Fitting a minibinder to a crustacean exonuclease domain

How can a small helical protein cover a surface where greasy side chains lie beside acids and bases? Burying a nonpolar group is usually favorable, but taking water away from a charge is costly unless a partner replaces it. Our target, an exonuclease domain-containing protein from Multicrustacea (possibly just one domain of it), poses this problem to a 70-residue binder. All structures and outcomes here are computed, and no affinity has been measured.

Target: MATKRLAKKHGLVQKRRIEHPLCPGTGQAKQEFDYLLVLDFESTCWEVKSHTPKPEIIEFPAVLLDLQTGEILAEFQQYVMPVEQPILSSFCTALTGITQRQVETGVPLGTCLVLFSRWIRELCKQYHMTFSTTLPGKRVTTATWSDWDLGICLHQECLRKKLKKPDFFNIWLDVRLSYKNFYRRSPKGLAGALQDLGMVFKGREHSGIVDARNTAILISRMVCDGCILTVTSSLTSCT

Starting binder: SIEDELLEIFEELDEDEAYDFLMKFIFSDDPEEVLKEFMDKYGDDDFDDDFDEDEVEGFLFNLFYKLFKH

The binder meets the target mainly through helices 2 and 4. Every mutation is in the binder, and each mutant is made from, and compared with, the best design so far.

Lys66, in helix 4, rests against target Val48. If Lys66Gln went into the binder, would the modelled complex be more or less stable?

Prediction: About equally stable. Glutamine hydrogen-bonds to the backbone of target Trp46 and touches Phe91, while binder Glu15 loses a salt bridge. The gains and losses may cancel, and the starting design stays.

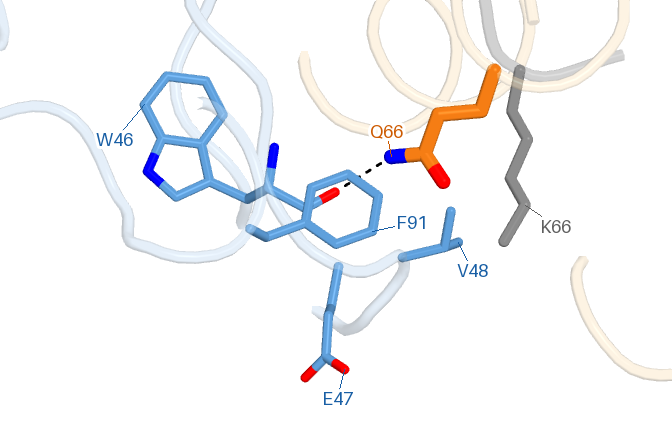
Lys66Gln near target Trp46, Val48 and Phe91, with the old side chain gray, the new one orange and target residues blue. These views use one predicted model apiece and draw its polar contacts as dashes; the text follows the consensus of the predictions, so the two can differ.

Glu55, in helix 4, lies against target His51 and hydrogen-bonds to it. Would Glu55Asp be a predicted step backward?

Prediction: No, more like standing still. The shorter acid keeps both interactions, but is not adopted.

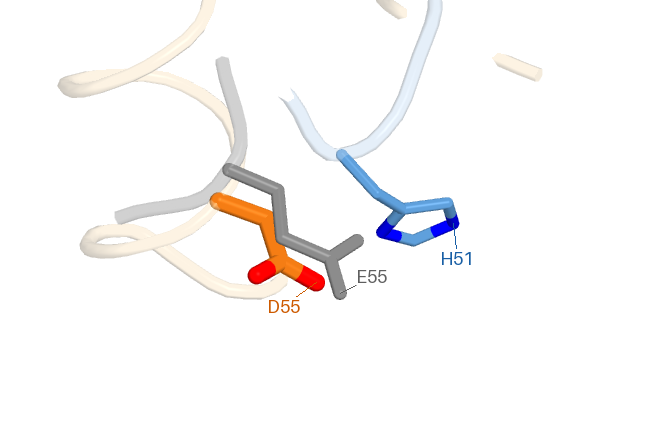
Glu55Asp beside target His51.

Glu55Met puts an uncharged side chain beside the same histidine. How would you rate its expected effect on binding?

Prediction: Neutral, most likely. Methionine touches target His51 without the hydrogen bond, which suggests that bond adds little. Glu55 stays.

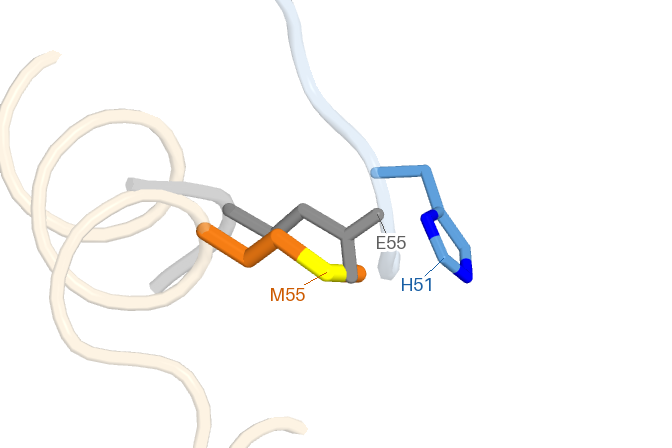
Glu55Met beside target His51.

Leu7, in helix 1, touches target Val48. In helix 4, Asp54 grazes target Lys54, and Lys69 forms salt bridges with target Asp40 and Asp149. How would you describe the predicted impact of Leu7Ile, Asp54Pro and Lys69Asn together?

Prediction: Negative, most likely, so the mutant is dropped. Ile7 keeps its contact and Pro54 has no steady partner. Asn69 hydrogen-bonds to the backbone of target Phe41 but cannot supply the salt bridges. That loss may matter, though proline can also disturb a helix.

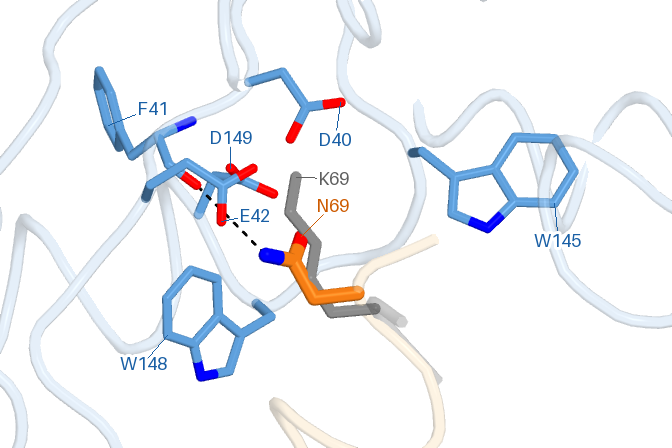
Lys69Asn among target Asp40, Phe41, Trp148 and Asp149.

Gly58, in helix 4, only brushes target Thr52, Pro53 and Lys54. Would Gly58Val strengthen the modelled grip?

Prediction: No, it weakens the grip, and glycine stays. Valine meets target Lys54, but binder Glu15, Tyr19 and Glu55 lose interactions. The added bulk may shift the binder.

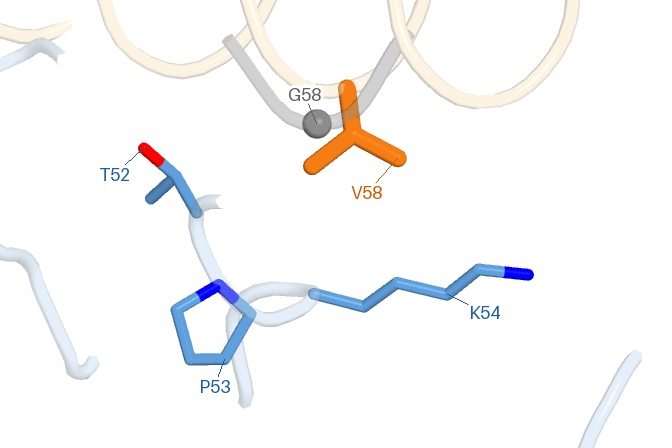
Gly58Val beside target Thr52, Pro53 and Lys54.

In helix 4, Leu63 touches target Val48, Phe68 leans on target Arg176, and Lys69 pairs with the two aspartates. Does the Leu63Phe, Phe68Tyr, Lys69Met mutant show enhanced predicted affinity?

Prediction: No, greatly diminished, and it is discarded. No reliable bound arrangement emerges, so contacts cannot tell us which mutation is responsible.

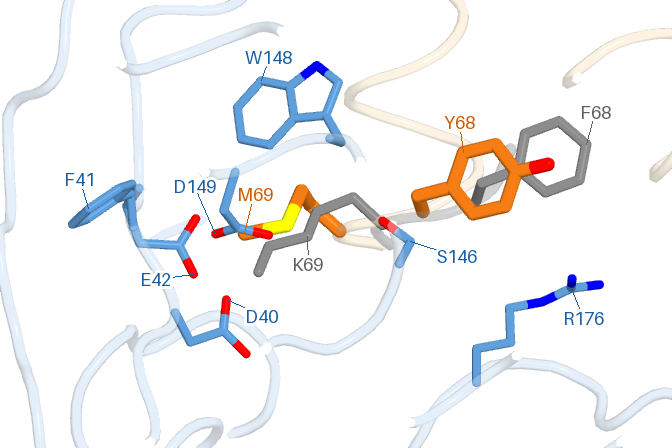
Lys69Met and Phe68Tyr near target Asp40, Asp149 and Arg176.

Glu15, in helix 2, bonds with target Arg176 and Ser186. In helix 4, Phe59 covers target Val48 and Lys49, and Leu63 also meets Val48. With Glu15Tyr, Phe59Leu and Leu63Phe, would the modelled complex be more or less stable?

Prediction: Less stable, so none is kept. The binder's placement is uncertain, leaving the cause unresolved.

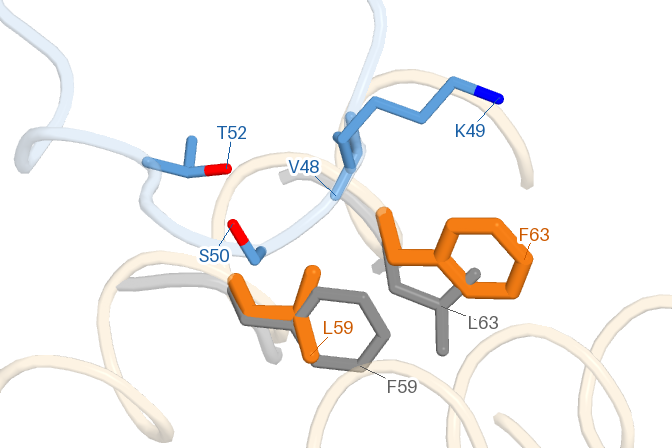
Phe59Leu and Leu63Phe near target Val48 and Lys49.

Met23, in helix 2, makes glancing contact with target Asp147 and Ile152. Would Met23Glu be a predicted step backward?

Prediction: No, it holds level, and Met23 stays. Glutamate forms a salt bridge with target Lys15 but sits near the like charge of Asp147. Attraction and repulsion may offset each other.

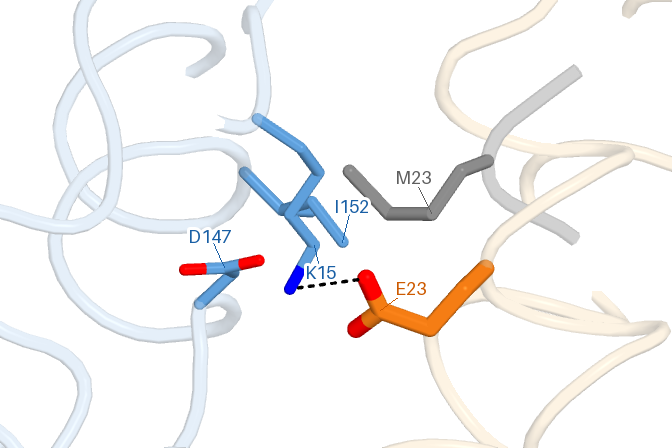
Met23Glu near target Lys15, Asp147 and Ile152.

In helix 4, Glu57 pairs with target Lys54, Gly58 skims the same loop, and Phe64 lies against target Trp148 and Ile152. How would you rate Glu57Asp, Gly58Gln and Phe64Met for predicted binding?

Prediction: Very harmful, most likely, and all are dropped. The model cannot place the binder with confidence. Crowding at position 58 would fit the valine result, but is not isolated here.

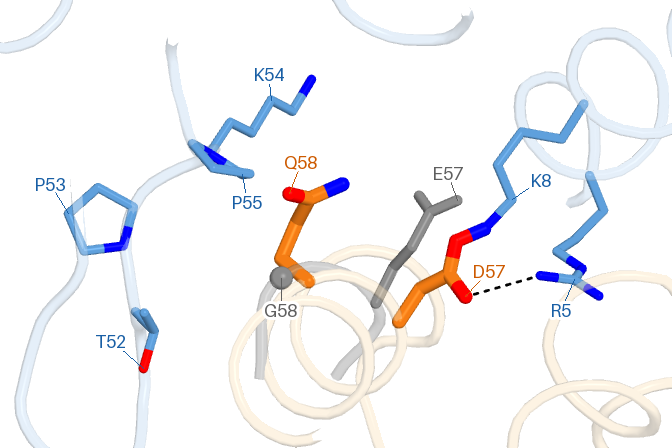
Gly58Gln and Glu57Asp near target Thr52, Pro53 and Lys54.

Lys69 lies along target Trp148 and pairs with Asp40 and Asp149. How would you describe the predicted impact of Lys69Met alone?

Prediction: Strongly negative, most likely, so lysine stays. No dependable complex forms in the model. Methionine has similar length but no charge, which suggests the acids need a positive partner. This mutation alone could account for the earlier result with Leu63Phe and Phe68Tyr.

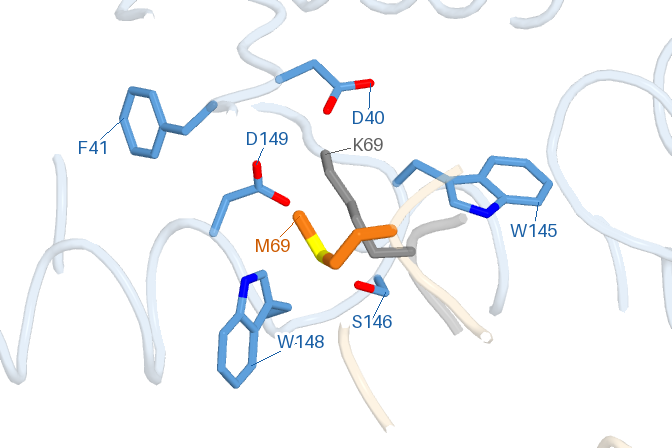
Lys69Met near target Asp40, Trp148 and Asp149.

Phe61, in helix 4, sits against target Lys54, Pro55, Ile152 and Gln156. Would Phe61Met strengthen the modelled grip?

Prediction: Yes, it strengthens binding, and this becomes the best design so far. The partners are unchanged, so they do not explain the gain. A flexible chain may fit this uneven surface better than a rigid ring.

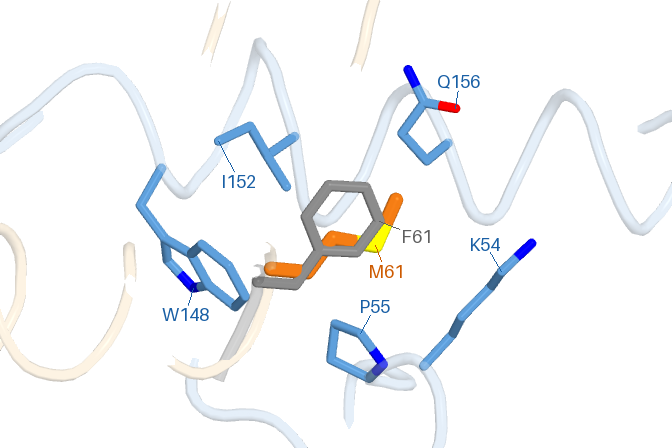
Phe61Met among target Lys54, Pro55, Ile152 and Gln156.

Tyr19, in helix 2, hydrogen-bonds to target Asp147. Does the Tyr19Met mutant show enhanced predicted affinity?

Prediction: Yes, greatly enhanced, and it is carried forward. Methionine settles against target Asp147 and Trp148. Binder Leu22 now reaches target Ile152, and binder Asp16 pairs with target Arg176, although Met61 and Phe64 give up some contact. Removing the ring may let helix 2 seat more snugly, outweighing the lost hydrogen bond.

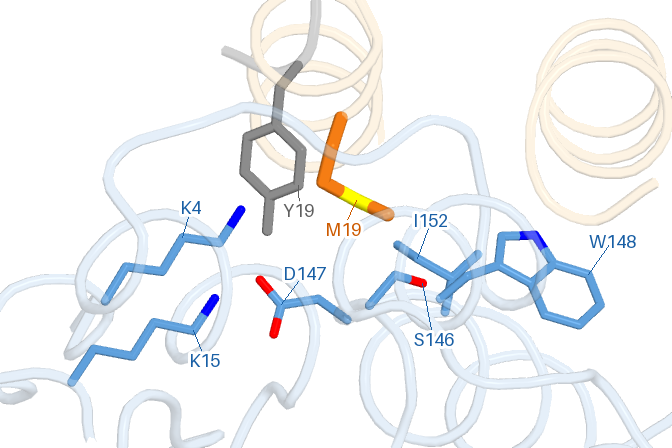
Tyr19Met beside target Asp147, Trp148 and Ile152.

Glu57 now has a hydrogen bond to target Gln156 as well as its salt bridge with Lys54. With Glu57Tyr, would the modelled complex be more or less stable?

Prediction: Less stable, so glutamate stays. Tyrosine touches both residues and keeps the hydrogen bond, making the missing charge pair the likely cost.

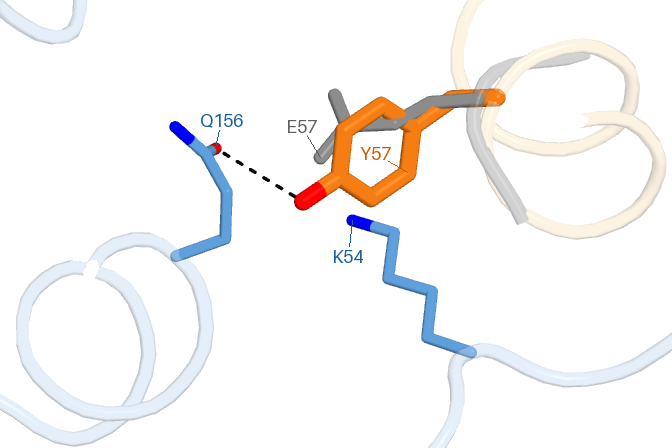
Glu57Tyr beside target Lys54 and Gln156.

Leu7 touches target Val48, and Asp54 now pairs with target Lys54. Lys69 holds both aspartates and hydrogen-bonds to the backbone of target Trp145. Would Leu7Trp, Asp54Gln and Lys69Trp together be a predicted step backward?

Prediction: Yes, binding worsens, and the mutant is set aside. Trp7 still meets Val48, and Gln54 hydrogen-bonds to Lys54. Trp69 lies against target Glu42, Leu95, Thr96 and His206. The new packing probably fails to repay the salt bridges lost at binder positions 54 and 69.

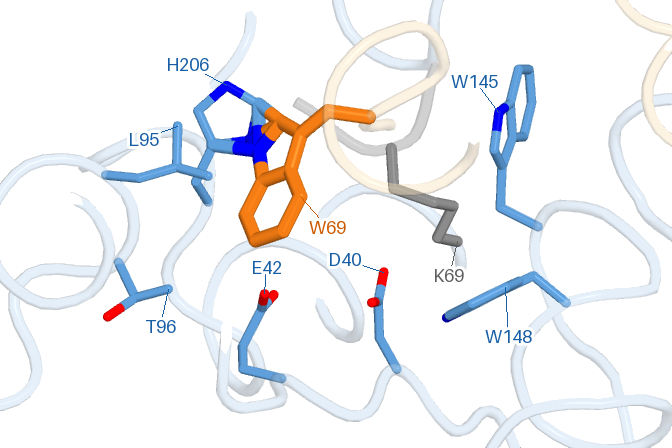
Lys69Trp among target Asp40, Glu42, Leu95, Thr96 and His206.

Lys69Leu puts a branched hydrocarbon where lysine meets target Asp40, Trp145, Trp148 and Asp149. How would you rate it for predicted binding?

Prediction: Harmful, most likely, and it is not kept. Leucine retains only the Trp148 contact, again suggesting that nonpolar packing cannot replace the charged tip.

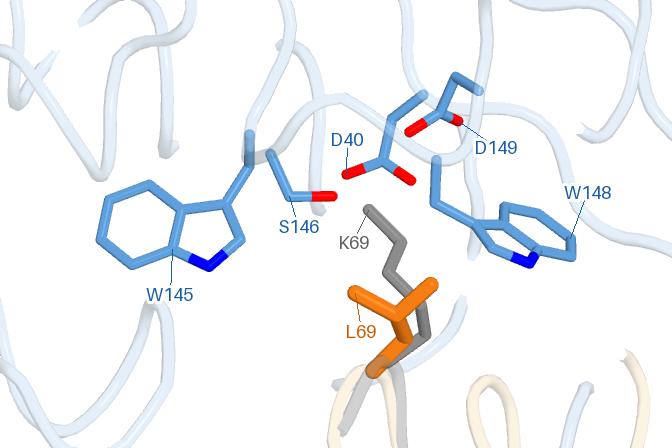
Lys69Leu near target Asp40, Trp148 and Asp149.

In helix 2, Met23 now touches target Ile152, and Ile26 touches Ile152 and Gln156. Lys66 meets target Val48 and Phe91. How would you describe the predicted impact of Met23Lys, Ile26Leu and Lys66Val?

Prediction: Positive, most likely, and all three are carried forward. Lys23 forms a salt bridge with target Asp147, while Leu26 and Val66 keep their predecessors' partners. The new charge pair is a plausible reason, as is valine's nonpolar match to its neighbors, but no mutation can take sole credit.

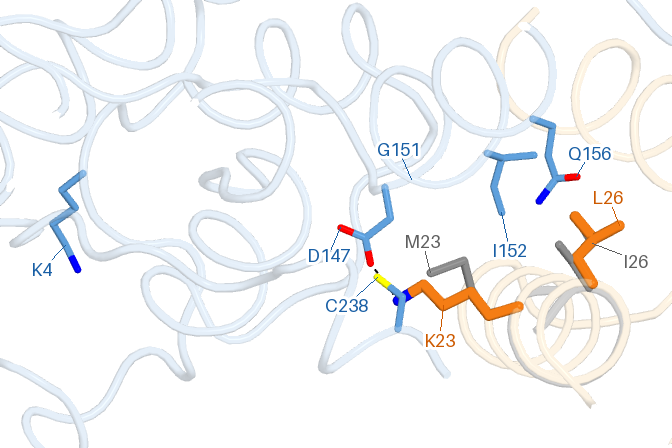
Met23Lys and Ile26Leu near target Asp147, Ile152 and Gln156.

In helix 2, Leu22 covers target Trp148 and Ile152, and Leu26 meets Ile152 and Gln156. Glu57 pairs with target Lys54. Would Leu22His, Leu26Ile and Glu57Asp strengthen the modelled grip?

Prediction: No, they weaken it and are dropped. His22 loses Trp148, Ile26 loses Ile152, and the shorter Asp57 hardly reaches Lys54. Thinner nonpolar coverage and the lost salt bridge may both contribute.

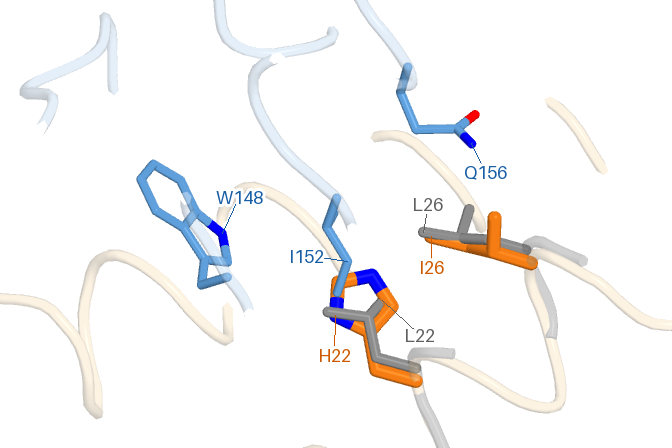
Leu26Ile and Leu22His near target Trp148, Ile152 and Gln156.

The best design overall carries Tyr19Met, Met23Lys, Ile26Leu, Phe61Met and Lys66Val. It is predicted to bind far better than the start, with a confidently modelled interface.

Final binder: SIEDELLEIFEELDEDEAMDFLKKFLFSDDPEEVLKEFMDKYGDDDFDDDFDEDEVEGFLMNLFYVLFKH

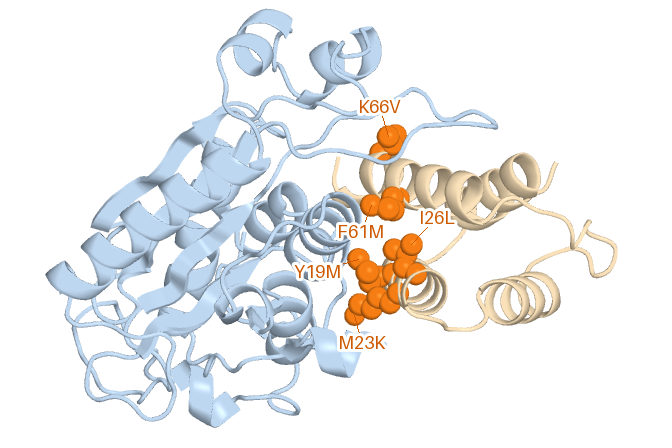
The final complex, with the target pale blue, the binder pale orange and side chains that differ from the start as orange spheres.

What does this target want? Around its Trp148 and Ile152, the predictions favor flexible nonpolar side chains, with methionine preferred to the original rings at binder positions 19 and 61. Leu22, Leu26 and Phe64 complete that cover, while Leu7, Phe59, Leu63 and Val66 surround target Val48. Binder Asn62, Tyr65 and His70 supply hydrogen bonds, though they were never varied.

The predictions also favor matched charges: above all binder Lys69 for target Asp40 and Asp149, then Glu57 for target Lys54 and, less certainly, Lys23 for target Asp147. Binder position 55 tolerates change. The predictions argue against neutralizing Lys69, replacing Glu57 with an aromatic ring, or adding bulk at Gly58.